# Mutating a two-helix minibinder against a DUF1772 protein

The starting design is a 63-residue minibinder whose two helices lie along a largely helical DUF1772 domain-containing protein from Actinomycetes.

Target: MRKSLVRTVFRRFSPTTENRLLRPFLVVSGVVVGAGWFEMRVVIPQWAKASNAKEVAEALERSGHMASGKQFWALLGPAALPLTAANLYAALGSEGPRRGPWLLSAGTAAAMSVATATYFAPELHKLSDAHHLEDSEVRERIRRRVRLDQVRLGALTAAWWAGLRALSR

Starting design: LEKIIIKLFLFQFSLISKFAKKYKKKDDDDDDDDDDDDSKKLQKDYQNFQKIQIFLLIILIFE

Predicted starting complex, target first:
């Protein structure tokens, strides 16, 4: 990307303004990562051991993943999405050693937000309504969902660390 | 501020580990408890963890 084009489209902010965007983004991202680890270590094991459609639907309800997960995202999303967008915009206009880690952090957070909206949230709803699926298909969907959740959580955790590196620079 | 953000992360992990042990132990024990009571405890702990997260977010954002 040419520097003159980036300067025309993406304004460079002062270091003070960059920190004011990055700090709240990192706090919110840290909370999002914490929520993901709570889900992975506490919530998901409650339903991921299910062997059939009835069992997984009941376990999802008992764990509270459907209700409490939705409530949390509804409260957090209005903060997380604008901060992610603002940080991506600011990182694209930034220069120096901060730019790389900042783009990685904000870019990954944006990508995982899209993945959550298009796959992770809808797939959890499909599992909760999976009464018509065969046992083998239910087990495969559970295994895939958990594996992809591990990838998402790992990516978001690494993005959070990259954001800390950007803050230090 | 970096130290505070790192401490936030570590605090969340401490709580997560405590809850993970609590519900891993119940999963390993005999299944003679009332499932409705266990479900209510888990959902309450889930909501309490979320309340702690929101509280921390508010404090640190407006600091």

The binder's first helix runs past the target's W160, W37 and R41. Its second returns past the target's R62, S68 and F72, ending near V27. Every structure and binding outcome here is computed, not measured. Each mutant is made from the current lead, initially the starting design, and compared with it.

## 1. L1F

Claim: the L1F mutant and the starting design are predicted to bind about equally. True or false?

Prediction: False; the mutant binds better. At the binder's N-terminus, leucine touches only the target's R23, while phenylalanine also reaches V27 and L167. The larger ring probably covers more nonpolar surface. L1F is carried forward.

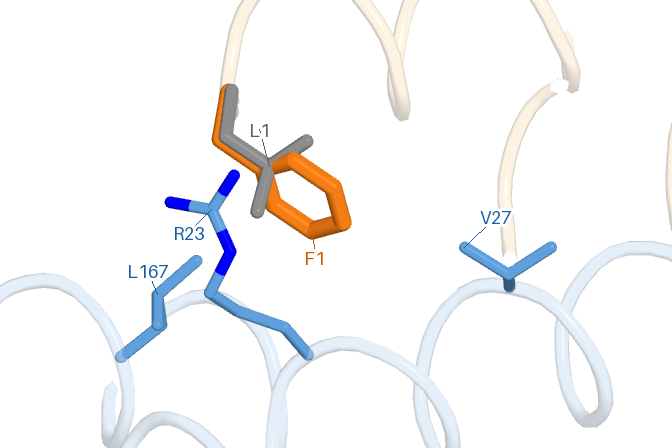
L1F, with the old side chain in gray, the new one in orange and the target's R23, V27 and L167 in blue. Dashes in these pictures mark polar contacts in a single prediction; the text goes by what most predictions agree on, which may be fewer bonds.

## 2. I5L and D27K

If built, would the I5L/D27K mutant be expected to outbind the current lead?

Prediction: Most likely, yes. Both residues at position 5, in the first helix, contact the target's L26, V27, W160 and L164. Lysine at 27 gives up a salt bridge to the target's K49. The binder's F9 gains T157 and W161, while its F1 loses L167. Leucine may seat the helix better, but neither mutation can be credited alone. Both are kept.

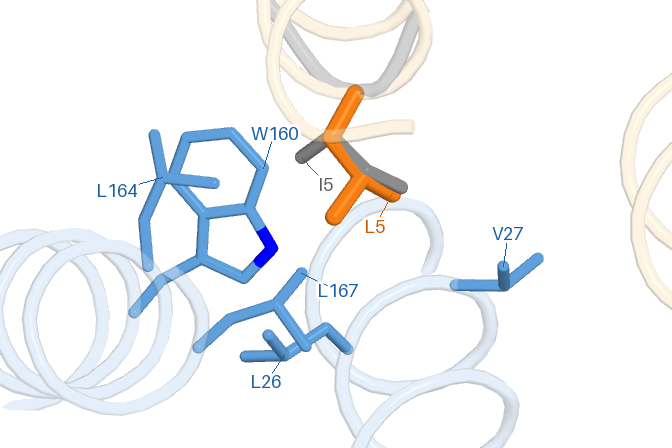
I5L beside the target's L26, V27, W160 and L164.

## 3. S39A

Does S39A sacrifice predicted binding strength?

Prediction: No, strength is about preserved. Alanine in the second helix still rests against the target's R62 but lacks serine's hydrogen bond to that backbone. The bond appears dispensable. The current lead is unchanged.

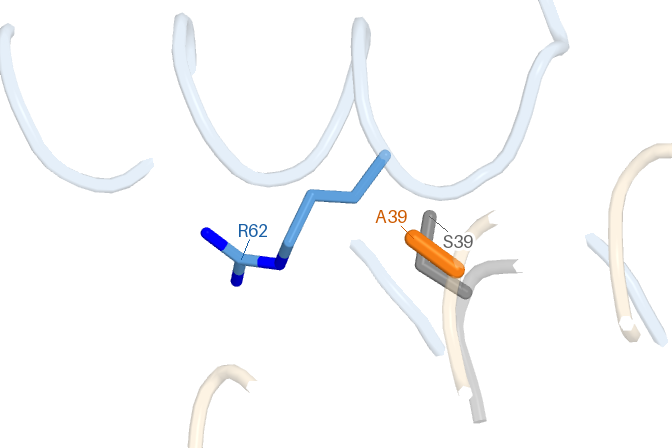
S39A next to the target's R62.

## 4. F13M and S17D

Claim: the F13M/S17D mutant and the current lead have about equal predicted affinity. True or false?

Prediction: True, about equal. Methionine takes over phenylalanine's contact with the target's W37, and aspartate turns a hydrogen bond with R41 into a salt bridge. Both first-helix residues keep their partners, which may explain the tie. Neither mutation is kept.

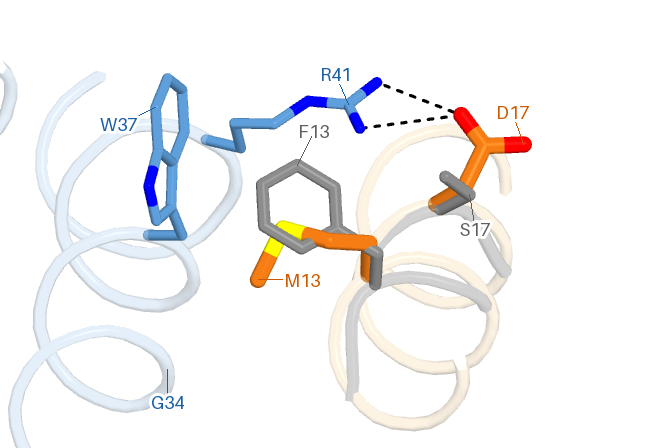
F13M and S17D near the target's W37 and R41.

## 5. E2I, I16V and E63Q

Would a mutant with E2I, I16V and E63Q beat the current lead in modelled binding?

Prediction: Most likely, yes. Isoleucine at 2 keeps the target's L167 and S168 but loses L164. The smaller valine at 16 keeps W37, F38 and R41, while G34 passes to the binder's Q12. The binder's F1 regains L167, and position 63 has no lasting contact either way. Removing a charge beside L167 may help, though the contributions cannot be separated. All three join the current lead.

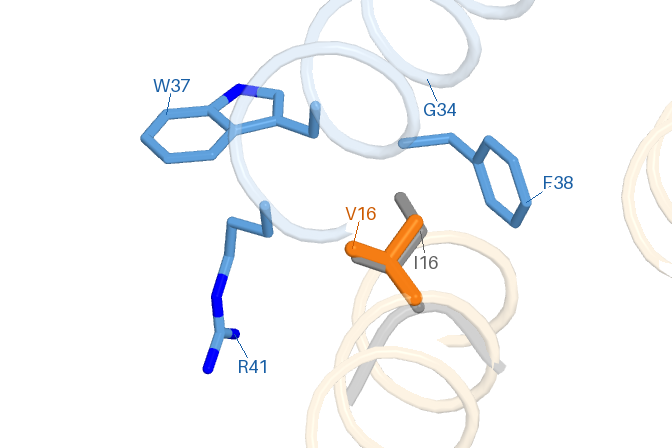
I16V among the target's G34, W37, F38 and R41.

## 6. F1Y and K27N

Do F1Y and K27N together cost predicted binding strength?

Prediction: Yes, strength is sacrificed. Tyrosine keeps the target's R23 but loses V27 and L167. Asparagine removes a positive charge near the target's K49 and only grazes that residue and Q46. The lost nonpolar contacts are a plausible cause, and the pair is dropped.

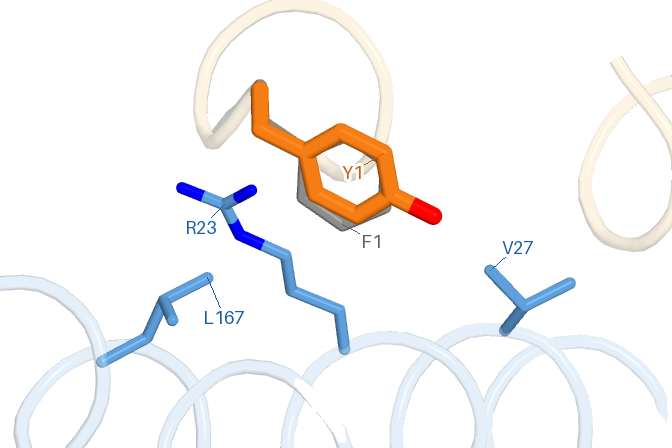
F1Y with the target's R23, V27 and L167.

## 7. F1Y

Claim: F1Y alone leaves predicted binding about the same. True or false?

Prediction: False; the mutant binds far worse. Again the ring loses the target's V27 and L167, suggesting that its hydroxyl suits this nonpolar patch poorly. The contacts do not explain why the loss is milder alongside K27N. Phenylalanine stays.

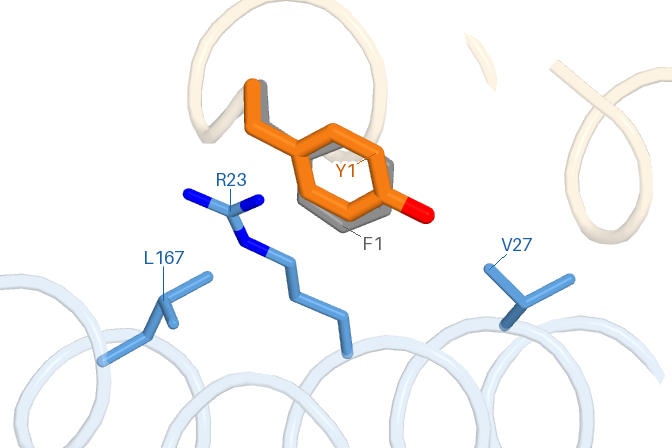
F1Y near the target's R23, V27 and L167.

## 8. F19Y and L42Y

Assuming the F19Y/L42Y mutant were built, would its expected affinity exceed the current lead's?

Prediction: Probably not; it would fall short. Position 19 still touches the target's F38. In the second helix, tyrosine at 42 keeps the target's Q46 but loses S63, and the neighboring binder residue Q43 loses its hydrogen bond to the R62 backbone. Tyrosine may unsettle this end of the helix. Neither mutation is kept.

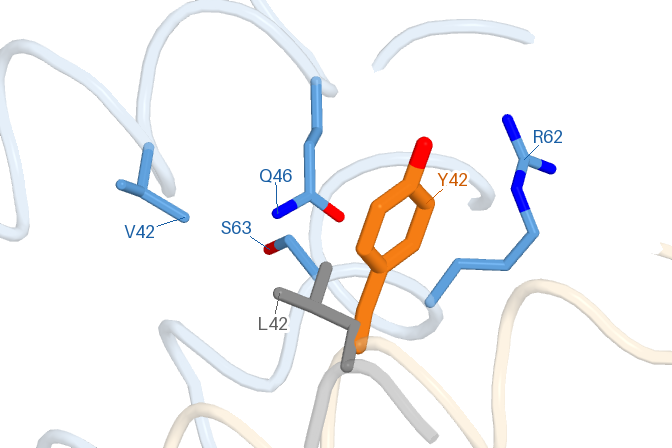
L42Y beside the target's V42, Q46, R62 and S63.

## 9. A20L, L42I and L60I

Do A20L, L42I and L60I give up predicted binding strength?

Prediction: Yes, a great deal. Leucine at 20 adds the target's V42 to its R41 contact, isoleucine at 42 loses Q46, and position 60 keeps V27. Despite new contacts elsewhere, the binder loses hydrogen bonds from S17 to R41 and from S39 and Q43 to the R62 backbone. Added bulk or altered branching may displace the helices, but no single mutation can be blamed. All are discarded.

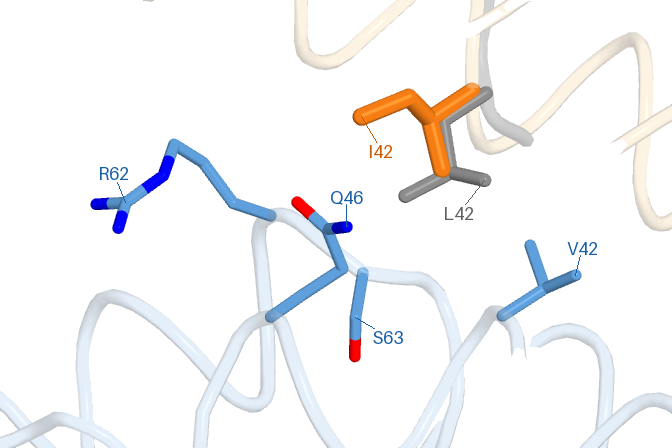
L42I with the target's V42, Q46, R62 and S63.

## 10. Q12F, Y46M and Q50H

Claim: the Q12F/Y46M/Q50H mutant matches the current lead in computed binding. True or false?

Prediction: False; it binds far worse, and its position on the target is uncertain. In the current lead, Q12 and Q50 hydrogen-bond to the target's backbone at G30 and S68, while Y46 nestles among F38, V43, G64 and S68. Replacing all three may remove too much central support. The mutant is dropped.

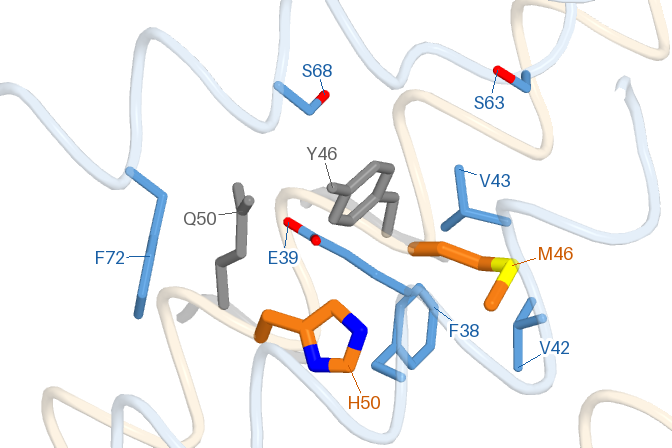
Y46M and Q50H, laid onto the earlier design's pose, near the target's F38, V43, S68 and F72.

## 11. Q53Y

Would the Q53Y mutant be predicted to outbind the current lead?

Prediction: Probably not; it would fall far short. This second-helix glutamine hydrogen-bonds to the target's V31 backbone and touches V31, A35 and F72. Tyrosine contacts only V31 and G34, and the binder's I61 loses P24. The ring is probably too bulky here, so glutamine stays.

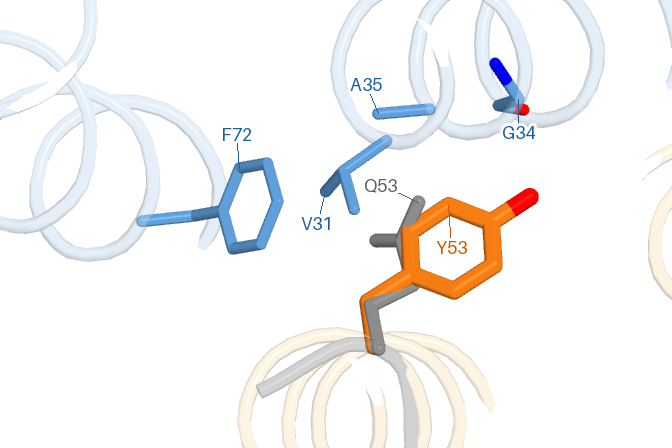
Q53Y among the target's V31, G34, A35 and F72.

## 12. L5I, Q50F and I61A

Is predicted strength sacrificed by combining L5I, Q50F and I61A?

Prediction: Yes, heavily. Isoleucine at 5 loses the target's L26. Phenylalanine at 50 adds G69 but cannot make glutamine's hydrogen bond to the S68 backbone. Alanine at 61 no longer reaches P24 or V27. The binder's I6, F9 and Q12 also lose interactions, so the damage may be spread over both helices. None is kept.

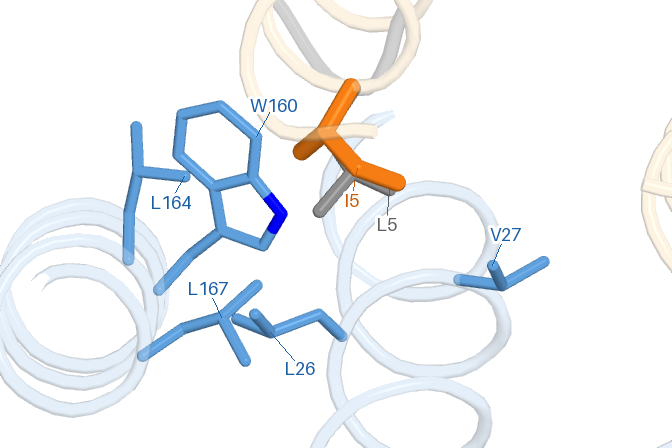
L5I near the target's L26, V27, W160 and L164.

## 13. L5I, V16I and K27D

Claim: restoring three starting residues with L5I, V16I and K27D leaves modelled binding about equal. True or false?

Prediction: False; the mutant binds far worse. Position 16 regains the target's G34, and aspartate restores the K49 salt bridge. However, position 5 loses L26, and the binder's I6 and F9 lose W161 and T157. Those losses also accompany L5I in mutant 12, hinting that leucine seats this helix better, though it is never tested alone. The current lead stands.

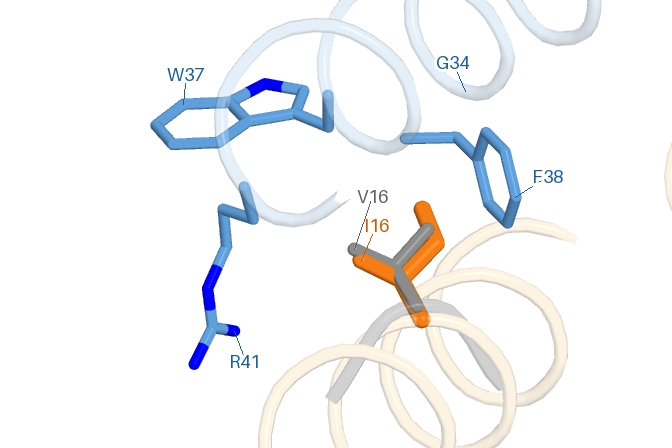
V16I beside the target's G34, W37, F38 and R41.

## 14. L42F and Q53S

If built, would the L42F/Q53S mutant be expected to bind better than the current lead?

Prediction: Probably not; they would be even. Phenylalanine keeps the target's Q46 and S63 and adds V42 and V43. Serine touches only F72, losing A35 and V31, including the backbone hydrogen bond. A gain may offset a loss, or both mutations may be neutral. Neither is carried forward.

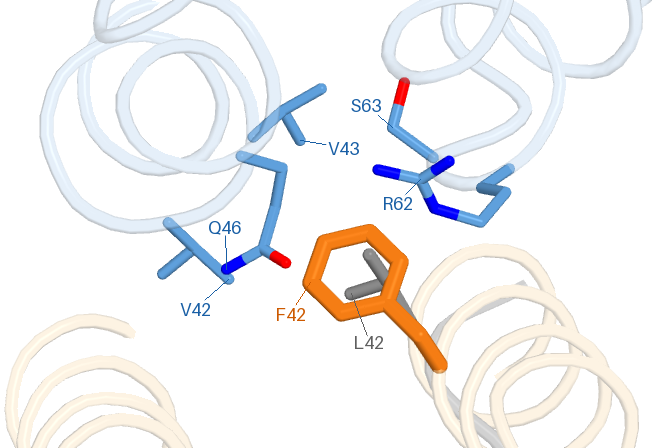
L42F with the target's V42, V43, Q46 and S63.

## 15. Y46K

Does Y46K sacrifice computed binding strength?

Prediction: Yes, severely, and no reliable bound arrangement emerges. A flexible, charged chain replaces the ring that sits against the target's F38, V43, G64 and S68. As this is the only mutation, it suggests that the binder's Y46 anchors the interface. Tyrosine stays.

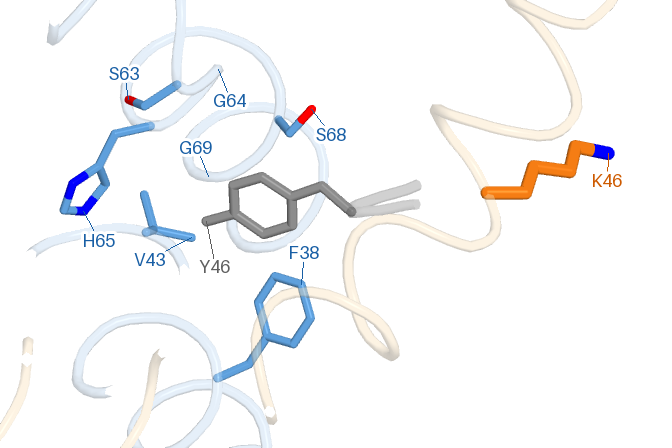
Y46K, laid onto the earlier design's pose, near the target's F38, V43, G64 and S68.

## 16. F19Y and L42F

Claim: the F19Y/L42F mutant and the current lead are predicted to bind about equally. True or false?

Prediction: True, about equally. Both new rings reach the target's V42, and phenylalanine also adds V43, while the binder's Q53 loses its hold on V31. Mutant 8 differs only in having tyrosine at 42, so that hydroxyl is the likely reason for its poorer result. The current lead is unchanged.

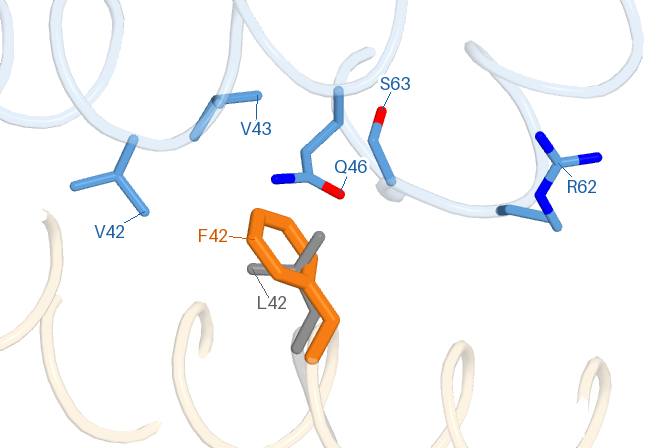
L42F among the target's V42, V43, Q46 and S63.

## What the target wants

The best design is mutant 5, carrying L1F, E2I, I5L, I16V, D27K and E63Q. It is predicted to bind far better than the starting design, with a confidently modelled interface.

Final design: FIKILIKLFLFQFSLVSKFAKKYKKKKDDDDDDDDDDDSKKLQKDYQNFQKIQIFLLIILIFQ

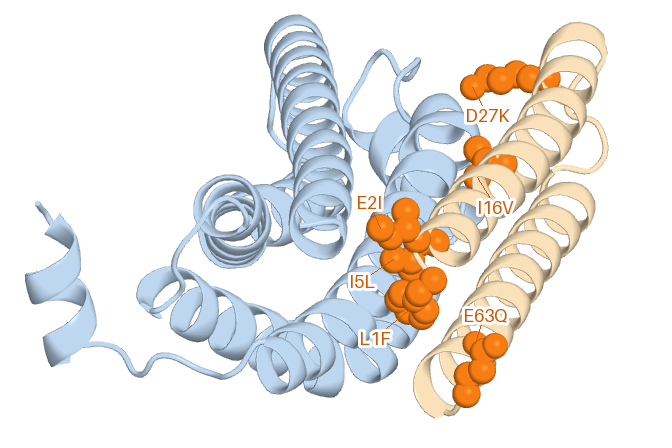
The final complex, with the target in pale blue, the binder in pale orange and side chains that differ from the start as orange spheres.

The predictions favor nonpolar side chains at the binder's N-terminal end, above all phenylalanine at 1 against the target's R23, V27 and L167. They also favor I2, L5 and V16, though only as parts of combined changes.

In the second helix, they favor tyrosine at 46 against the target's F38 and V43. The binder's Q12 and Q50, which bond to the target's backbone, and its I61 seem worth keeping, although none is tested alone. Position 42 accommodates leucine or phenylalanine, and 53 accommodates glutamine or, alongside L42F, serine.

The predictions argue against tyrosine at binder positions 1, 42 and 53 and lysine at 46. Salt bridges to the target's R41 or K49 bring no evident predicted gain in the combinations tried, so close nonpolar fit appears the better priority.